# Mutating a minibinder against Regulator of RpoS

The starting design is a 64-residue minibinder that rests three helices against its target, Regulator of RpoS. All structures and binding outcomes here are computed predictions, not laboratory measurements.

Target sequence: MKKIDITCIIDDDPIFIFGTKRIMQSVNFCKEYMVFSNGKEAYDNLKKIILNDEKQPDVILLDLNMPIWDGWEFLDEFIKIPNEKKIHIYIITSSIDPADIERAKAYDFISNYIVKPITMDELKKMMF

Starting binder: EPEPPPNPEERRFIRNMDRLAAMPNFEERLVRAQERKAGGGQEALDQVIFAPISRYYALKRRAQ

Structure prediction before any mutation:
């Protein structure tokens, strides 16, 4: 069973953030959370954390539809940051658009594409 | 097989959830509302809270 310390949620949807944290708490998914409400905020903060050798997230839960920078803009810039730590990135979004699903397949570092809401079973799969 | 789009009551539920989520104390309001529905008992609050959230996303998916 994988031990997850810090989960980063990048999503401007307060319903998802609240619901997901509650389910994650029920299964003791992780010890700490980071929450960013758009891709630019997430990028700026994560870049600083990585470049300053601060404690990085083990898992990123990334929404696609966000203001300022969407999830795709975040992904394209985030992968440019030199980082030796493997961070497991999951797309978790309301989008069922086949174009979004197909586009995600082109990113070989994306662990999975999950349509909201995230279920307890899906969270448990991330822990193994 | 595509599911039917949300009916007027289901669309109202979506709008009400969206309105609630825009409030600065959304989490407190949702917990308080679900506590009243649970009758103030020792029922598993996570199950009571998750039901409207799960319904919300299921309906939004049908609206796409």
């Amino acid at each position: 069973m994988k031990k997850i310390d810090i989960t980063c949620i990048i999503d401007d949807d307060p319903i998802f953030i609240f619901g997901t944290k509650r389910i994650m708490q029920s299964v003791n998914f992780c010890k700490e959370y980071m929450v960013f409400s758009n891709g630019k905020e997430a990028y700026d903060n994560l870049k600083k954390i990585i470049l300053n050798d601060e404690k990085q997230p083990d898992v990123i839960l990334l929404d696609l539809n966000m203001p300022i920078w969407d999830g795709w803009e975040f992904l394209d810039e985030f992968i440019k940051i030199p980082n030796e730590k493997k961070i497991h990135i999951y797309i978790i979004t309301s989008s069922i658009d086949p174009a979004d699903i197909e586009r995600a397949k082109a990113y070989d570092f994306i662990s999975n594409y999950i349509v909201k809401p995230i279920t307890m079973d899906e969270l448990k799969k991330m822990m193994f | 097989e595509p599911e039917p789009p949300p009916n007027p009551e289901e669309r109202r539920f979506i709008r009400n959830m969206d309105r609630l989520a825009a409030m600065p104390n959304f989490e407190e309001r949702l917990v308080r509302a679900q506590e009243r529905k649970a009758g103030g008992g020792q029922e598993a609050l996570d199950q009571v809270i998750f039901a409207p959230i799960s319904r919300y996303y299921a309906l939004k998916r049908r609206a796409q």

Binder residues M17, A21, F26, E27, L30, I49, I53 and Y56 cover a hydrophobic helical patch around target I15 and F18. Binder D46 forms a salt bridge with target R22, while the binder's Y57, R61 and Q64 reach the target's loops. Each variant modifies the best design so far, the incumbent.

## F50→W/Y56→N

Problem: Might F50→W/Y56→N be expected to bind more poorly?

Solution: Yes, far poorer binding is expected. Binder F50 touches target I23 and P117, and binder Y56 covers target I15; the variant cannot be placed confidently. Crowding at 50 or lost hydrophobic cover at 56 could be responsible.

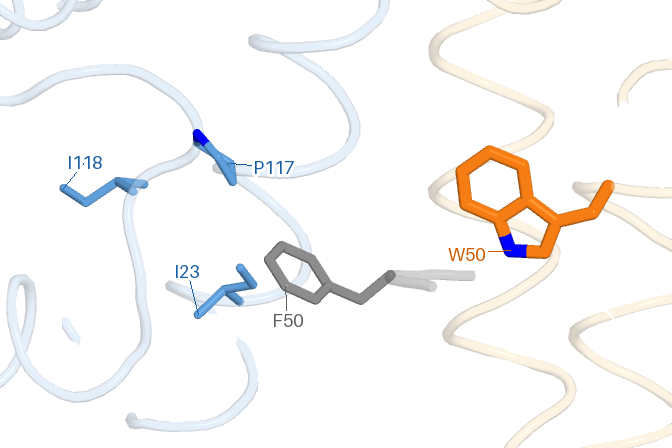
F50→W overlaid on the incumbent's pose near target I23 and P117, with the old side chain gray, the new orange and target residues blue. Only one of the repeated predictions is pictured each time, with dashes for its possible hydrogen bonds; some don't hold up in repeat predictions, and the text doesn't count them.

## M17→F/Y57→L

Problem: Should M17→F/Y57→L be considered a downgrade?

Solution: Yes, a predicted downgrade. Both original residues touch target I15, and binder Y57 also hydrogen-bonds to target D13 and the F16 backbone. Leucine's side chain cannot make those bonds, which may be why no reliable pose emerges, though M17→F could contribute.

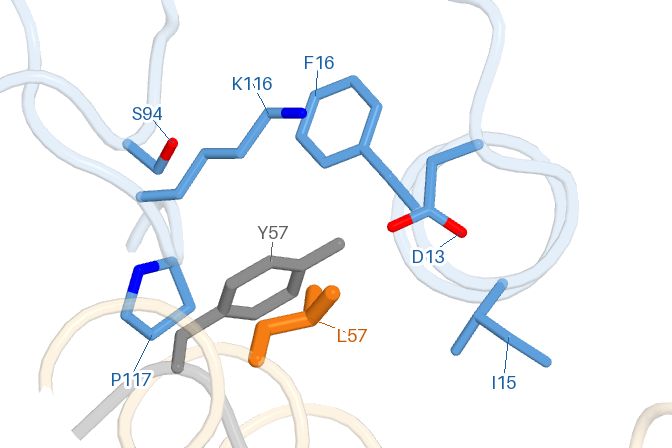
Y57→L beside target D13, I15 and F16.

## F26→P/E27→W

Problem: Is F26→P/E27→W worse at binding than the incumbent?

Solution: Yes, it is predicted to be worse. Binder W27 keeps the glutamate's contact with target F18, but proline loses the phenylalanine's hold on target P14, I15 and F18, plausibly leaving that patch exposed.

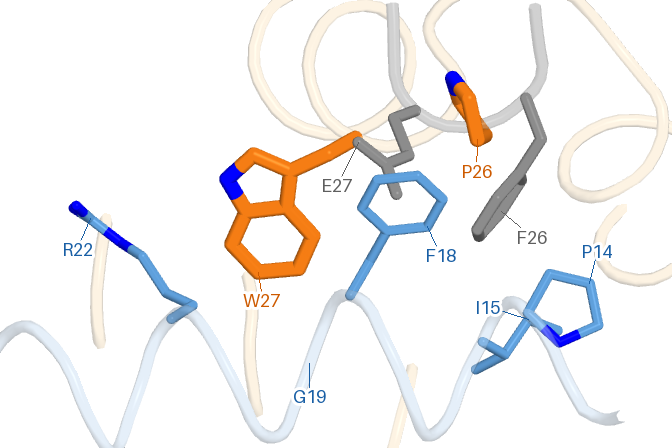
F26→P/E27→W near target P14, I15 and F18.

## M17→I/Q64→R

Problem: Is M17→I/Q64→R better, worse or the same?

Solution: Worse, by prediction. Binder M17 meets target I15, and binder Q64 hydrogen-bonds to the target backbone at S94 and I96. The variant's placement is uncertain, so neither mutation can be singled out.

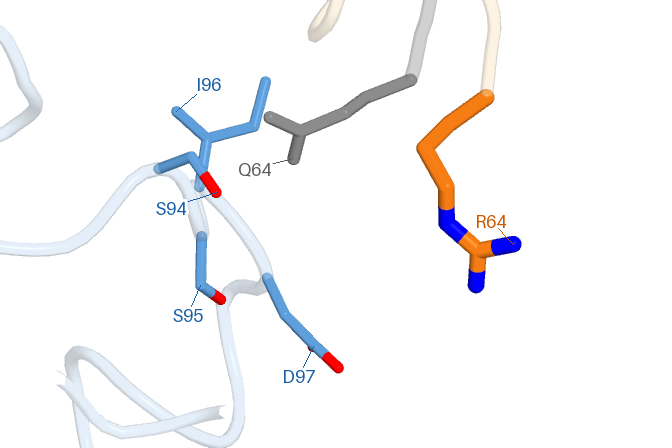
Q64→R beside target S94 and I96.

## D46→N

Problem: Is D46→N bad news for binding?

Solution: No, the prediction is good news, and this becomes the incumbent. Binder position 46 gives up its salt bridge to target R22, which gains a hydrogen bond from binder Q34. A neutral partner may suit this arginine, though the contacts do not fully explain the gain.

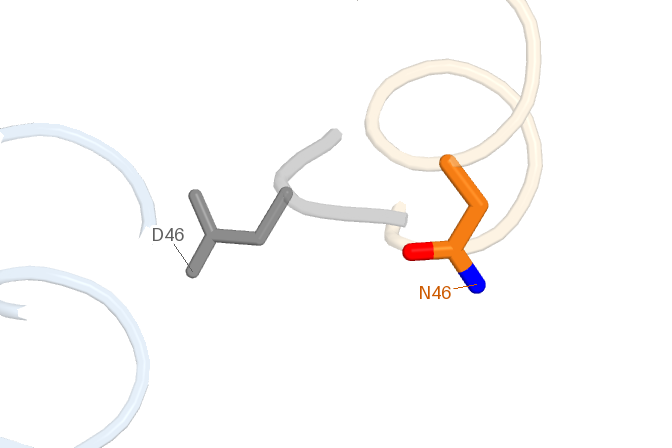
D46→N, with the old binder overlaid on the new pose.

## A21→V/R61→A

Problem: Might A21→V/R61→A bind more poorly?

Solution: Yes, much poorer binding is expected. Binder A21 sits against target I15, while binder R61 touches target I96 and hydrogen-bonds to the K116 backbone. The variant has no dependable pose, perhaps because valine crowds its site or alanine sacrifices that bond.

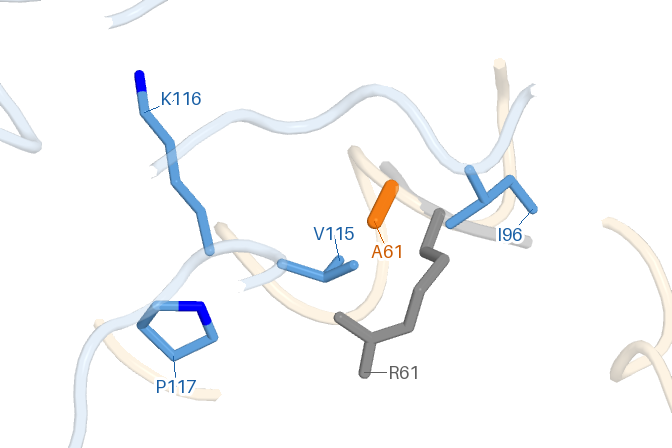
R61→A overlaid on the incumbent's pose near target I96 and K116.

## V31→I/Q34→A

Problem: Should we count V31→I/Q34→A as a downgrade?

Solution: No, it is modelled as a lateral move, and the incumbent stays. Isoleucine meets target F18 just as valine does. Alanine drops the hydrogen bond to target R22, suggesting that bond is dispensable.

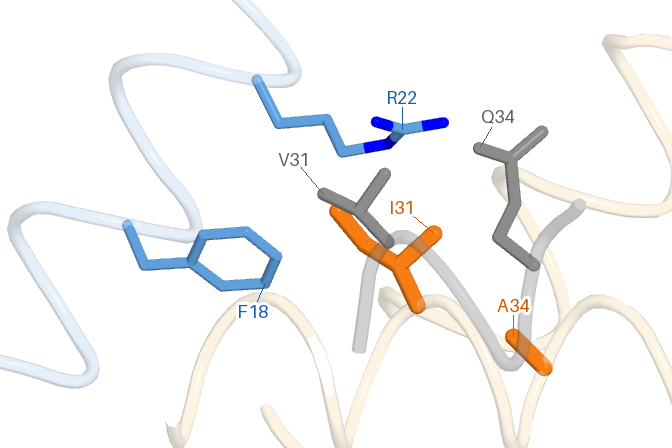
V31→I/Q34→A beside target F18 and R22.

## L30→F/S54→E

Problem: Is L30→F/S54→E worse at binding?

Solution: No, it is predicted to be better, and both mutations carry forward. Binder position 30 still meets target F18, and 54 still grazes target P117. Binder A21 and F26 pick up target P14 and I15 respectively, and binder N46 replaces Q34 in bonding to target R22. Ring-against-ring packing at 30 may help, but neither mutation is tested alone.

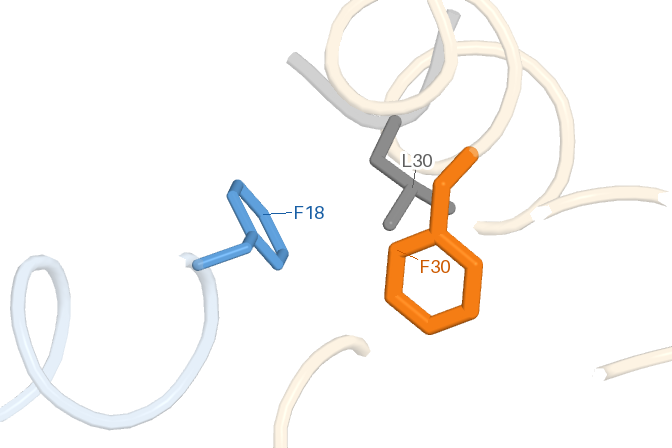
L30→F beside target F18.

## Q64→F

Problem: Is Q64→F better, worse or the same as the incumbent?

Solution: Worse, as computed. Glutamine hydrogen-bonds to the target backbone at S94 and I96, whereas phenylalanine finds no lasting contact. Exposed backbone probably prefers a polar partner.

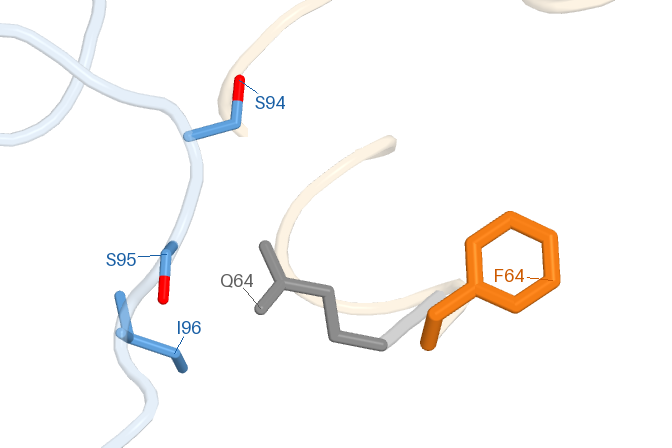
Q64→F near target S94 and I96.

## E54→V/Y57→W

Problem: Is E54→V/Y57→W bad news for binding?

Solution: Yes, the prediction is very bad news. Binder position 54 still only brushes target P117. Tryptophan keeps touching target F16 and P117 but loses tyrosine's hydrogen bonds and its contacts with target I15 and K116. Binder Q64 also releases target S94. An aromatic ring alone seems insufficient at 57.

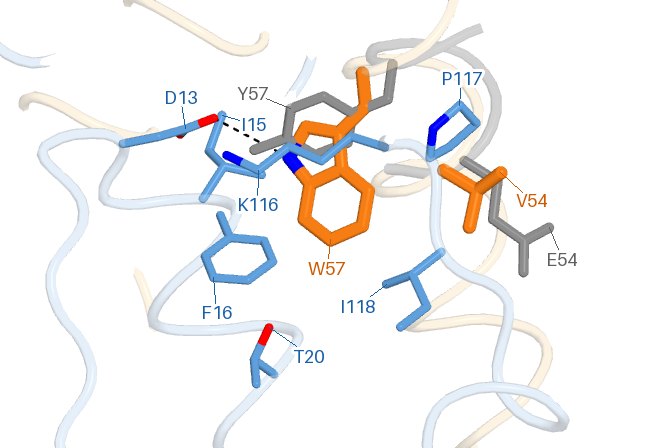
E54→V/Y57→W near target D13, F16 and P117.

## E27→M/L45→Y

Problem: Might E27→M/L45→Y weaken binding?

Solution: Yes, far weaker binding is expected. Binder E27 lies against target F18, and binder L45 just reaches target R22. The variant cannot be positioned reliably, and these contacts leave the large drop unexplained.

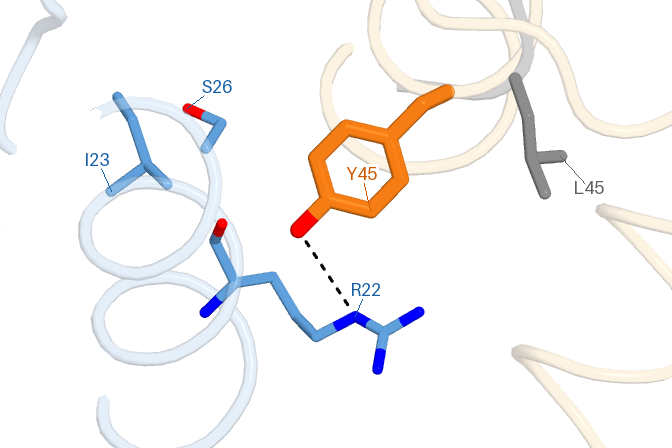
L45→Y near target R22, I23 and S26.

## F26→Y/Y57→R

Problem: Should F26→Y/Y57→R be considered a downgrade?

Solution: Yes, a large predicted downgrade. No convincing pose remains. The first mutation adds a hydroxyl to a ring that meets target P14, I15 and F18; the second replaces the ring bridging target D13 and P117 with a flexible, charged chain. Either could spoil the fit.

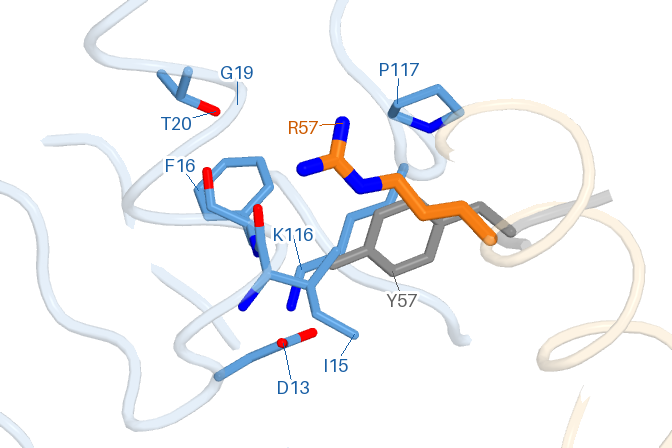
Y57→R overlaid on the incumbent's pose near target D13, F16 and P117.

## E35→A

Problem: Is E35→A worse at binding than the incumbent?

Solution: No, they are predicted to be comparable, so the incumbent stays. Neither side chain consistently touches the target, which likely explains the tolerance.

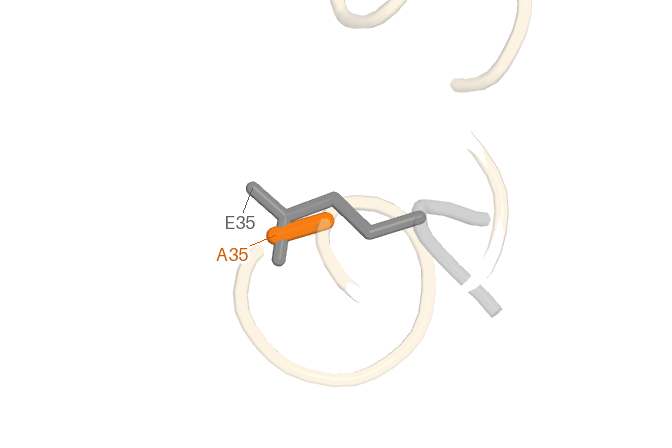
E35→A on the binder.

## A21→D/F26→W

Problem: Is A21→D/F26→W better, worse or the same?

Solution: Far worse, by prediction. Tryptophan retains phenylalanine's partners, but aspartate keeps only target P14, losing I15. Binder M17, N46 and R61 also lose target I15, R22 and I96 respectively. A charge beside the hydrophobic patch, or the bulkier ring, may shift the interface.

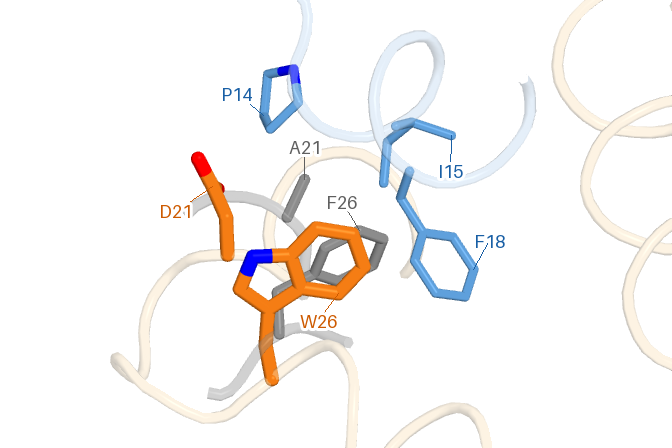
A21→D/F26→W beside target P14, I15 and F18.

## E27→R/R61→P

Problem: Is E27→R/R61→P bad news for binding?

Solution: Yes, very bad news is predicted. Binder E27 meets target F18, and binder R61 engages target I96, V115 and the K116 backbone; the variant has no trustworthy placement. Proline may disrupt the third helix, and the charge reversal at 27 could also matter.

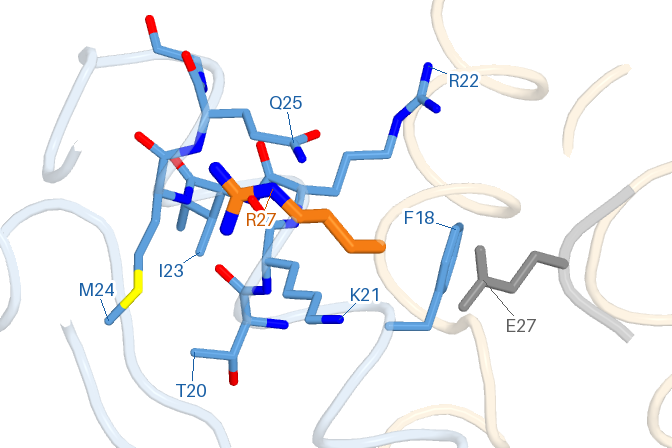
E27→R overlaid on the incumbent's pose near target F18 and R22.

## Y56→K/R61→E

Problem: Might Y56→K/R61→E bind more poorly?

Solution: Yes, much poorer binding is expected. Lysine replaces a ring covering target I15, and glutamate cannot donate arginine's hydrogen bond to the target's K116 backbone. Either might account for the variant's uncertain pose.

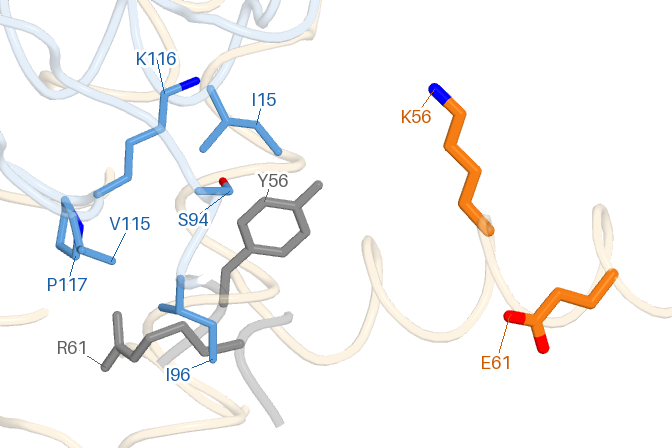
Y56→K/R61→E overlaid on the incumbent's pose near target I15 and K116.

## N25→G/P52→A

Problem: Should we count N25→G/P52→A as a downgrade?

Solution: No, it is a predicted upgrade, and both mutations are kept. Neither position steadily touches the target before or after, and binder A21, R61 and Q64 lose target P14, I96 and S94 respectively. Contacts do not explain the gain; alanine may steady the third helix, or glycine may relax its loop.

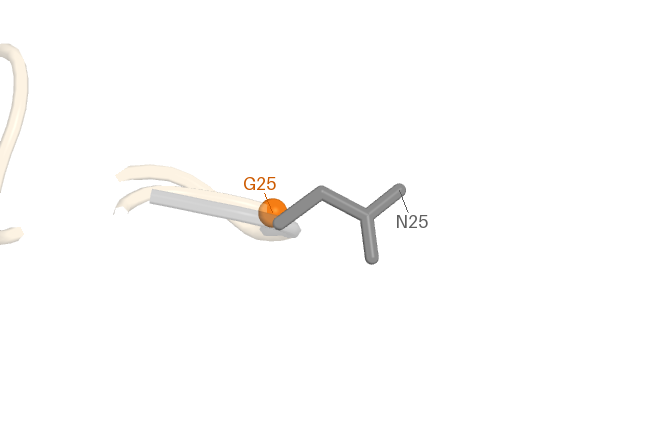
N25→G on the binder.

## What this target wants

The best design carries N25→G/L30→F/D46→N/P52→A/S54→E. It is predicted to bind far better than the start, with a confidently modelled interface.

Final binder: EPEPPPNPEERRFIRNMDRLAAMPGFEERFVRAQERKAGGGQEALNQVIFAAIERYYALKRRAQ

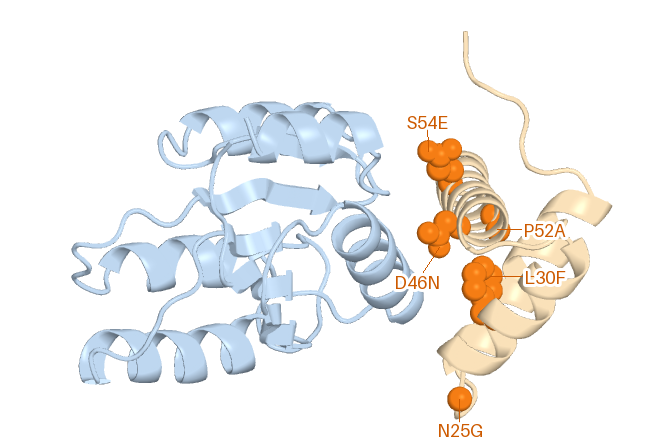
The final complex, with the target pale blue, the binder pale orange and mutated side chains as orange spheres.

The predictions favor broad hydrophobic cover over target P14, I15 and F18. The binder supplies it through aromatic F26, F30 and Y56, aliphatic M17, V31, I49 and I53, and a small A21. Binder F50 extends that cover to target R22 and I23.

They also favor well-placed polar groups on the binder: tyrosine at 57 for target D13 and the F16 backbone, arginine at 61 for the target's K116 backbone, and asparagine over aspartate at 46 beside target R22. Glutamine beats phenylalanine at binder position 64, though it is not part of the final interface.

Most mutations come in pairs, so the cautions are tentative. The predictions favor keeping binder Y57 and R61, avoiding charges at 21 and 56 beside target I15, and keeping proline out of the contacting helices.